Designing a minibinder against avian gastrokine-2

Target, gastrokine-2: MKAFAAILILLGVFWTQTSALESYLLPAPNNEYVTGSMTIDNKKNYADVHVRSGLYSSDTIFDYQHGYIATRLFSRNACFIMKIDEASIPELQEIGRQAFERQTMKKIYSPRVMWVQFQSGNAMFGSIREWLRYGRPIEQLCKGLPLYKLTKSEPLTNSNSCASAGIPSILGINICERLRENY

Starting binder: GPRLVPRLSESDDDGASVEVVAELELDDPDRYTIHWAYRVRPGADDDDVAEAFARVFRRAEELIERARRQ

Computed backbone of the complex, before any changes:
């Protein structure tokens, strides 16, 4: 078995990485790797997802204890928050299971992509009362930044006003800006 | 934690079309972190990417379940 190269790389001394998911992650410039992490805490019932690709970087907290999802987009230096809808968002323990089911079915489905929108100009800054409602993890992520509330939207085609976040291969979140002008 | 998820390189031919490497940091069965890095070579499609990540997440889940049972 030619595991020689795989063994050397798997020991983590010199990592090779993949980039540019075409469905919900922005491509890395110059054919660089996209890196990230996902922390799952079942006792506190949350997930913390970090994606790093330069200006396309994002941090997302799924706080099932408080019932909110918040995303910080580096390109906008702002936070975007929504309530967890149990019909649209898998439970914390199902995140890994969805990836397993796709593999065993031999059929690879497009990652689930949720389309959400915010209105430009409607930013606010969180108050003490809002941080108590959203919880400490989201407060630490978003405090001091403009805060936009998200609502569900229809998919937008070829729009430069959308940014991708979420969990690779499991749940994409496309956050799209809606301009209020002009009909 | 001290556990590592093996790196995976997959391709439709001899070269990998999607490269995903990952490490599992397991504090305890109820708190863990998966670190990953990926690169998509020309010619790969969305299914190739999804499959590569599915293998990483499945491997991580297997290790976590083993830790729960000891």
């Amino acid at each position: 078995m030619k595991a020689f190269a795989a063994i050397l790389i798997l020991l983590g001394v010199f990592w090779t990485q993949t980039s540019a998911l075409e469905s919900y992650l922005l491509p890395a410039p110059n054919n660089e790797y996209v890196t990230g992490s996902m922390t799952i805490d079942n006792k506190k019932n949350y997930a913390d997802v970090h994606v790093r690709s330069g200006l396309y970087s994002s941090d997302t907290i799924f706080d099932y204890q408080h019932g909110y999802i918040a995303t910080r987009l580096f390109s906008r230096n702002a936070c975007f928050i929504m309530k967890i809808d149990e019909a649209s968002i898998p439970e914390l323990q199902e995140i890994g299971r969805q990836a397993f089911e796709r593999q065993t079915m031999k059929k690879i489905y497009s990652p689930r992509v949720m389309w959400v929108q915010f209105q430009s100009g409607n930013a606010m800054f969180g108050s003490i009362r809002e941080w108590l409602r959203y919880g400490r993890p989201i407060e630490q992520l978003c405090k001091g930044l403009p805060l936009y509330k998200l609502t569900k939207s229809e998919p937008l085609t070829n729009s430069n006003s959308c940014a991708s976040a979420g969990i690779p291969s499991i749940l994409g979140i496309n956050i799209c800006e809606r301009l209020r002008e002009n009909y | 934690g001290p556990r590592l998820v093996p790196r995976l390189s997959e391709s439709d031919d001899d070269g990998a079309s999607v490269e995903v490497v990952a490490e599992l940091e397991l504090d305890d069965p109820d708190r863990y972190t998966i670190h990953w890095a990926y690169r998509v070579r020309p010619g790969a499609d969305d299914d190739d990417v999804a499959e590569a990540f599915a293998r990483v997440f499945r491997r991580a889940e297997e290790l976590i379940e083993r830790a729960r049972r000891q």

All structures and binding effects described here came from computation, not experiment.

The first variant replaced Y to F at position 32, D to V at 47, R to K at 55 and E to P at 61. Y32 had touched target I40 and D47 target I108, while the others only grazed the target. Predicted affinity was lower than for the starting binder, which remained the working design. F32 kept its contacts, but the other three lost theirs and the binder shifted. Proline may have distorted the helix.

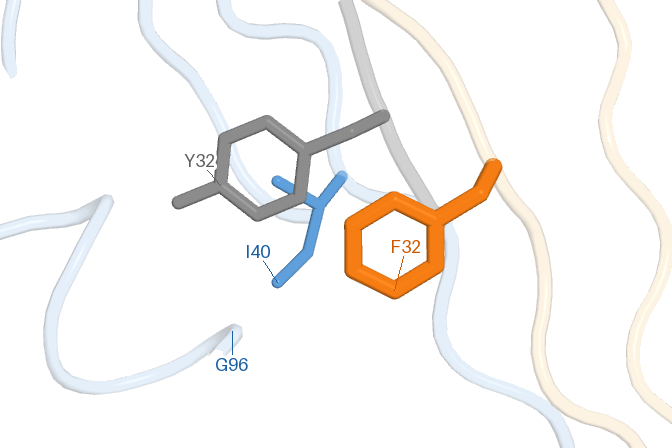
Y to F at position 32 (old side chain gray, new orange), with target I40 and G96 in blue. Only one of the repeated predictions is pictured each time, with dashes for its possible hydrogen bonds; only those that persist from model to model count as bonds in the text.

Next came E to V at position 23, which had no steady contact, and Y to L at 32, which lay against target I40. For binding, the pair was predicted to be detrimental. L32 kept only the backbone hydrogen bond to I40, and binder R31 lost its bonds to target D41 and Y46, suggesting a loosened strand.

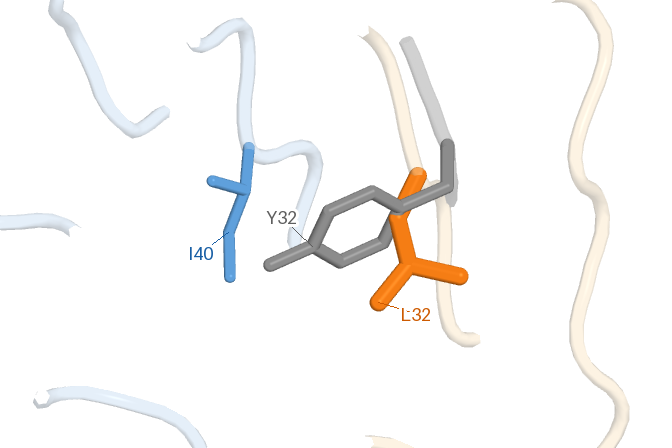
Y to L at position 32, with target I40.

The third variant combined S to H at position 17, D to E at 46, R to A at 58 and E to F at 61. Only R58 had made firm contact, with target F100. This binder was expected to bind more tightly and became the working design. F61 rested on target I40 and G96, A58 met target Q103, and E46 reached target L21. Covering a nonpolar patch with phenylalanine plausibly helped, although no replacement was tested alone.

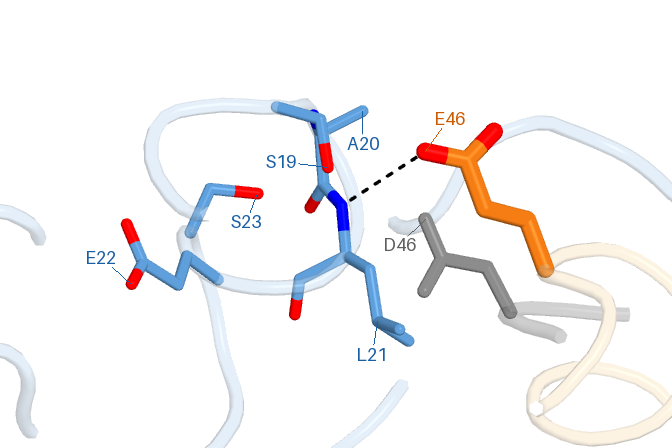
D to E at position 46, with target L21 and E22.

S to A at position 9, which lacked steady contact, accompanied E to D at 46, which touched target L21. Their modelled influence on binding was about neutral, and neither was kept. D46 sat near the like-charged target E22, apparently at little cost.

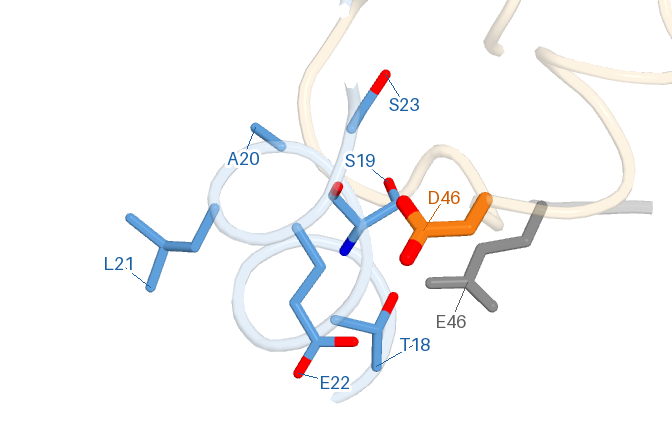
E to D at position 46, with target L21 and E22.

Another variant carried E to H at position 19, R to E at 31, E to K at 51 and F to Y at 53. E19 had hydrogen-bonded to target Y33, R31 had formed a salt bridge with target D41, and F53 had touched target L25, P168 and S169; E51 had no steady partner. Following these replacements, the binder was predicted to bind about as tightly, and the working design stood. Both polar links vanished while Y53 preserved the ring's contacts, so those links probably mattered little.

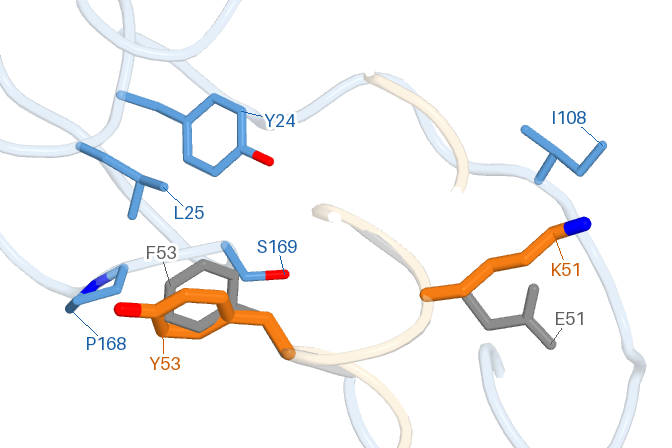
F to Y at position 53 and E to K at 51, with target L25, I108, P168 and S169.

T to H at position 33 and I to W at 34 altered strand residues hydrogen-bonded to target T39 and M38, respectively. Computed affinity fell below that of the working design, and the variant was dropped. Both bonds survived and W34 leaned against M38, but H33 fitted less closely against T39. The larger side chains may have forced the accompanying shift of the binder.

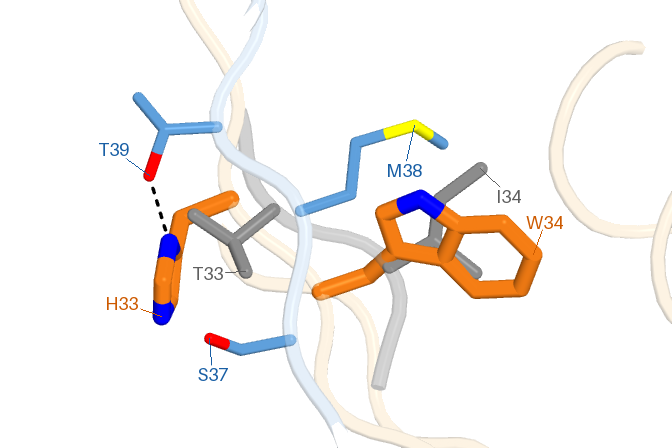
I to W at position 34 and T to H at 33, with target S37, M38 and T39.

The seventh variant combined Y to N at position 32, W to H at 36, A to F at 54 and F to I at 57. Y32 had touched target I40, W36 target G36, S37, V51 and P168, and F57 target I170; A54 had brushed the target's helix. As far as predicted binding went, this set was strongly detrimental and was discarded. The binder could not be placed reliably, leaving its contacts unknown. Lost nonpolar surface or crowding at 54 could have contributed.

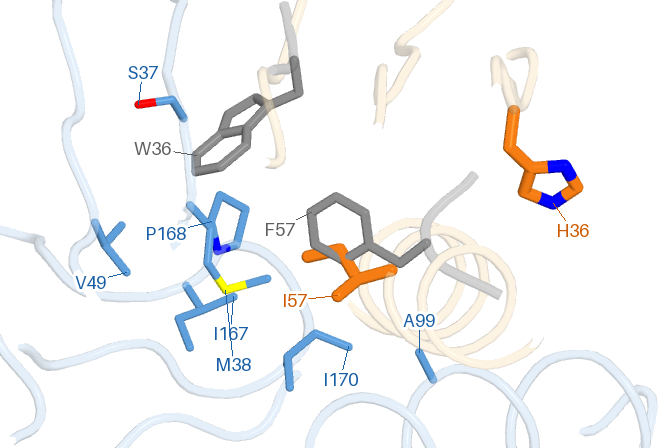
W to H at position 36 and F to I at 57, overlaid on the working design's pose, with target S37, P168 and I170.

Y to A at position 32, W to L at 36, A to R at 37 and Y to K at 38 followed. Y32 and W36 had the partners just described, A37 touched target Y33 and T35, and Y38 contacted target L25, L26 and V34. The variant was expected to bind far less tightly and was set aside. Backbone bonds persisted at 32, 36 and 38, but the snug side-chain contacts disappeared, implying that strand pairing alone was insufficient.

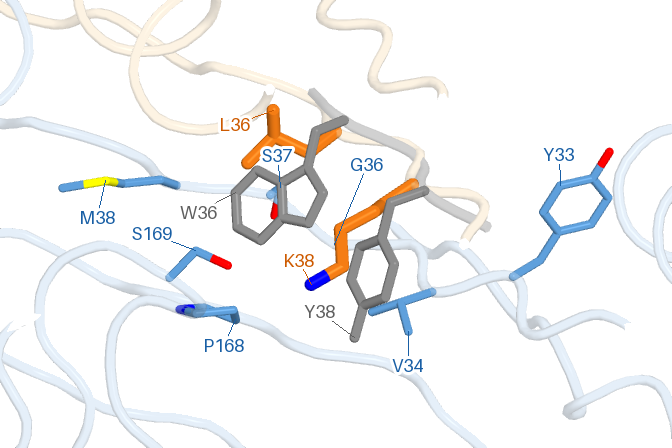
W to L at position 36 and Y to K at 38, with target V34, G36, S37 and P168.

E to D at position 46, beside target L21, was then paired with A to L at 60, which had no steady partner. Together they had a roughly neutral influence on predicted binding and were not retained. Neither new residue engaged the target. Binder Y38 lost hold of target L25 and L26, perhaps offset by a salt bridge from binder R39 to target E32.

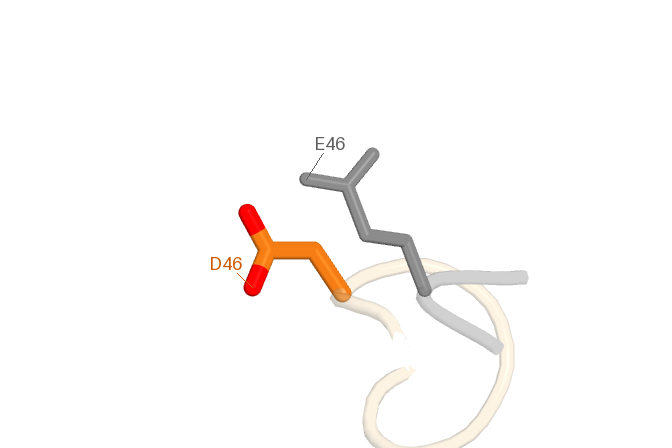
E to D at position 46, with no target residue close enough to draw.

The tenth variant carried I to H at position 34, H to L at 35, W to L at 36 and Y to D at 38, along the stretch paired with target V34 through M38. After these replacements, the binder was predicted to bind much less tightly, and they were abandoned. No dependable model of the complex emerged. Losing the aromatics at 36 and 38 was again a plausible cause.

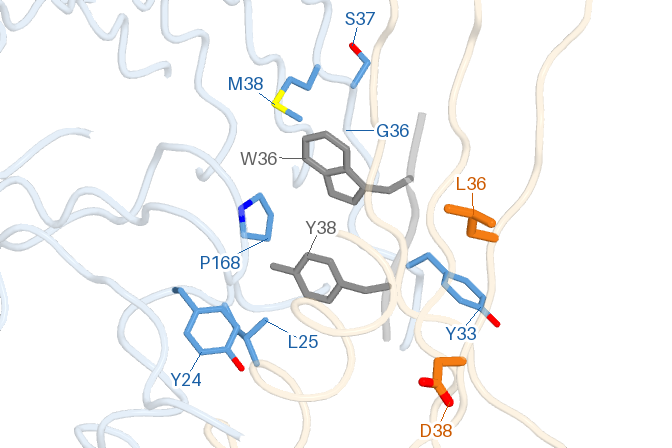
W to L at position 36 and Y to D at 38, overlaid on the working design's pose, with target L25, G36 and P168.

Y to Q at position 32 and E to Y at 46 changed residues touching target I40 and L21, respectively. Predicted affinity was similar, so the working design stayed. Q32 lost the ring's contact with I40 but kept the backbone bond and added a hydrogen bond to target N42, which may have compensated. Binder Y46 met target L25.

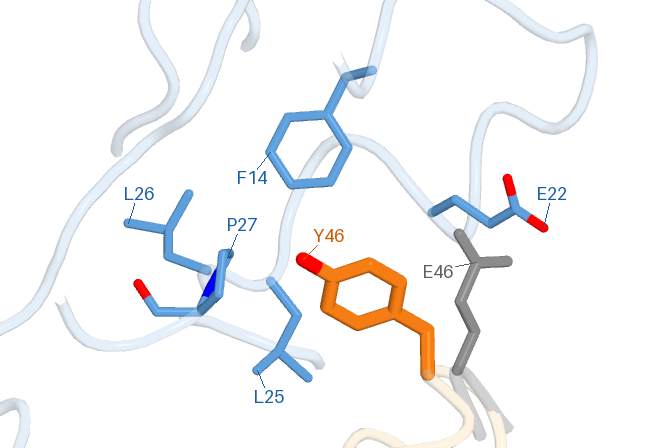
E to Y at position 46, with target E22, L25 and L26.

The next replacements were E to R at position 19, which hydrogen-bonded to target Y33, and W to F at 36, which lay against target G36, S37, V51 and P168. In terms of binding, the pair was predicted to be beneficial, and it entered the working design. R19 only grazed Y33, while F36 kept G36 and S37 and reached target I167. As the binder shifted, its Y38 met target P168 and its F53 met I167. The smaller ring may have allowed a closer fit, though its effect was not isolated.

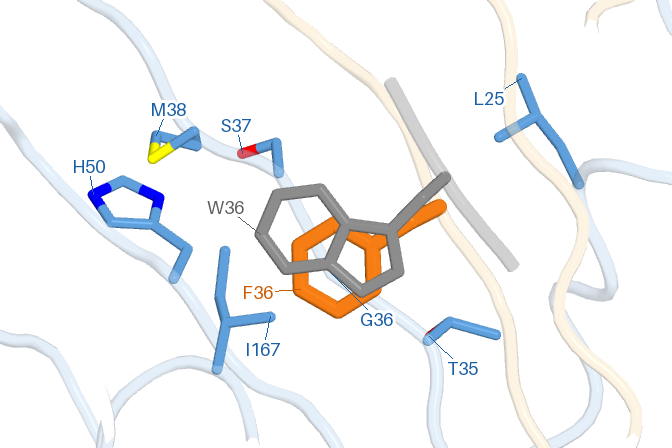
W to F at position 36, with target G36, S37 and I167.

D to E at position 12 and E to R at 62 involved residues without steady target contacts. They left the binder expected to bind about as tightly and were not adopted. Neither new side chain engaged the target, which probably explained the result.

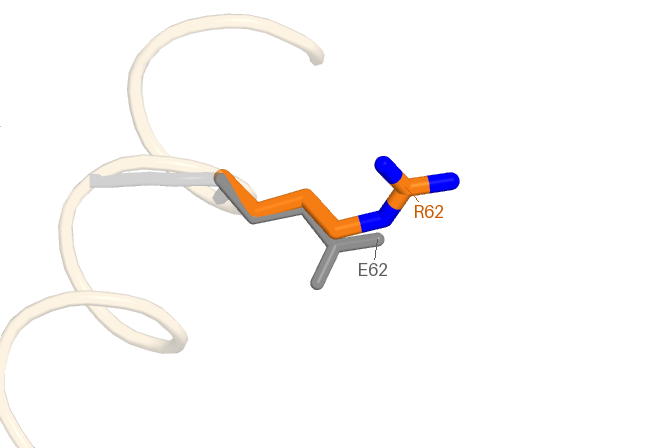
E to R at position 62, with no target residue close enough to draw.

Y to P at position 38 came with V to A at 40. Y38 had touched target V34 and P168, whereas V40 had no steady partner. These replacements within the binding strand disfavored modelled binding and were dropped. P38 still touched V34 but lost P168 and the backbone bond to V34. Proline lacks an amide hydrogen and likely interrupted the strand pairing.

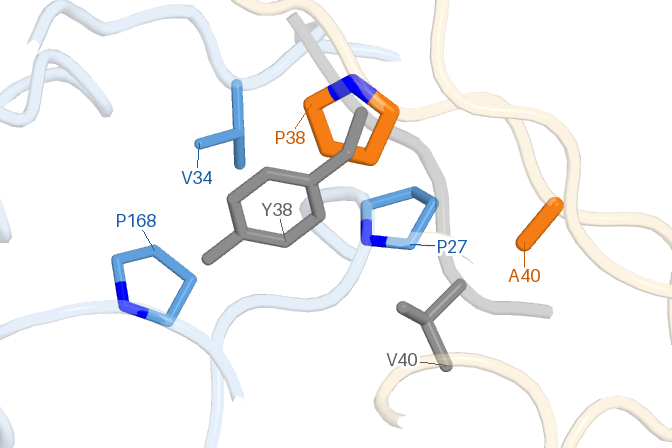
Y to P at position 38 and V to A at 40, with target P27, V34 and P168.

E to S at position 10, which lacked steady contact, accompanied D to E at 30, which touched target N42 and K43. With these replacements, the binder was predicted to bind about as tightly as the working design, which was retained. E30 kept K43 and the backbone bond to N42, suggesting that side-chain length mattered little here.

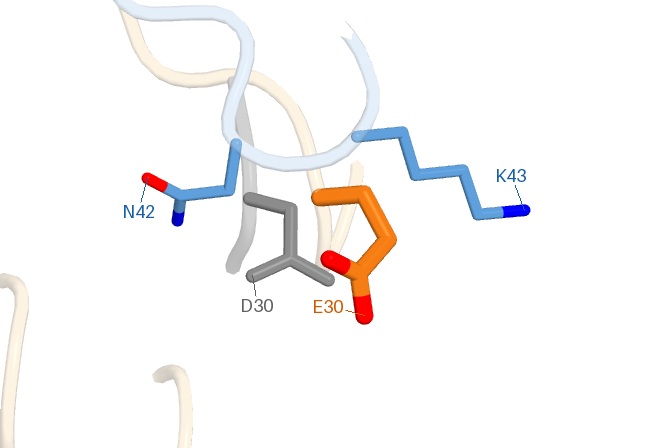
D to E at position 30, with target N42 and K43.

The best design carried H17, R19, F36, E46, A58 and F61, and was predicted to bind far better than the starting binder.

Its sequence: GPRLVPRLSESDDDGAHVRVVAELELDDPDRYTIHFAYRVRPGADEDDVAEAFARVFARAFELIERARRQ

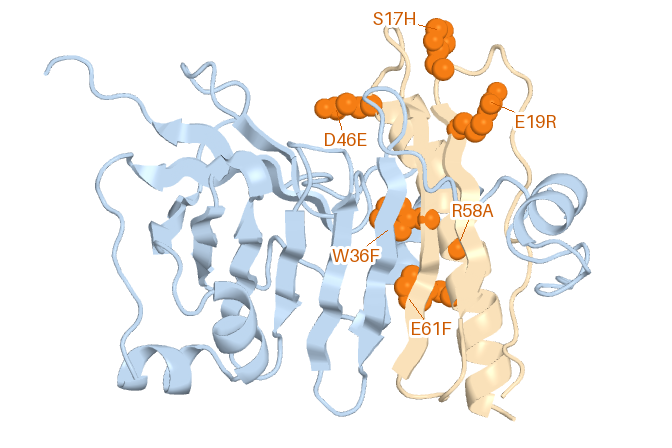
The final complex, with the target pale blue, the binder pale orange and side chains differing from the start as orange spheres.

Overall, the predictions favored a binder whose backbone at positions 30, 32, 34, 36 and 38 paired with target N42, I40, M38, G36 and V34. They favored aromatics at 36 and 38, near target I167 and P168, and tyrosine or glutamine at 32. On the best design's helix, F53, F57 and F61 covered nonpolar target residues including M38, I40, I167 and I170, while small alanines at 54 and 58 faced the target's helix. Charges at 19, 31, 46 and 51 appeared less important. The replacements to avoid, each judged only in combination, were proline in the binding strand or helix, bulkier residues at 33 and 34, and aliphatic or charged residues at 36 and 38.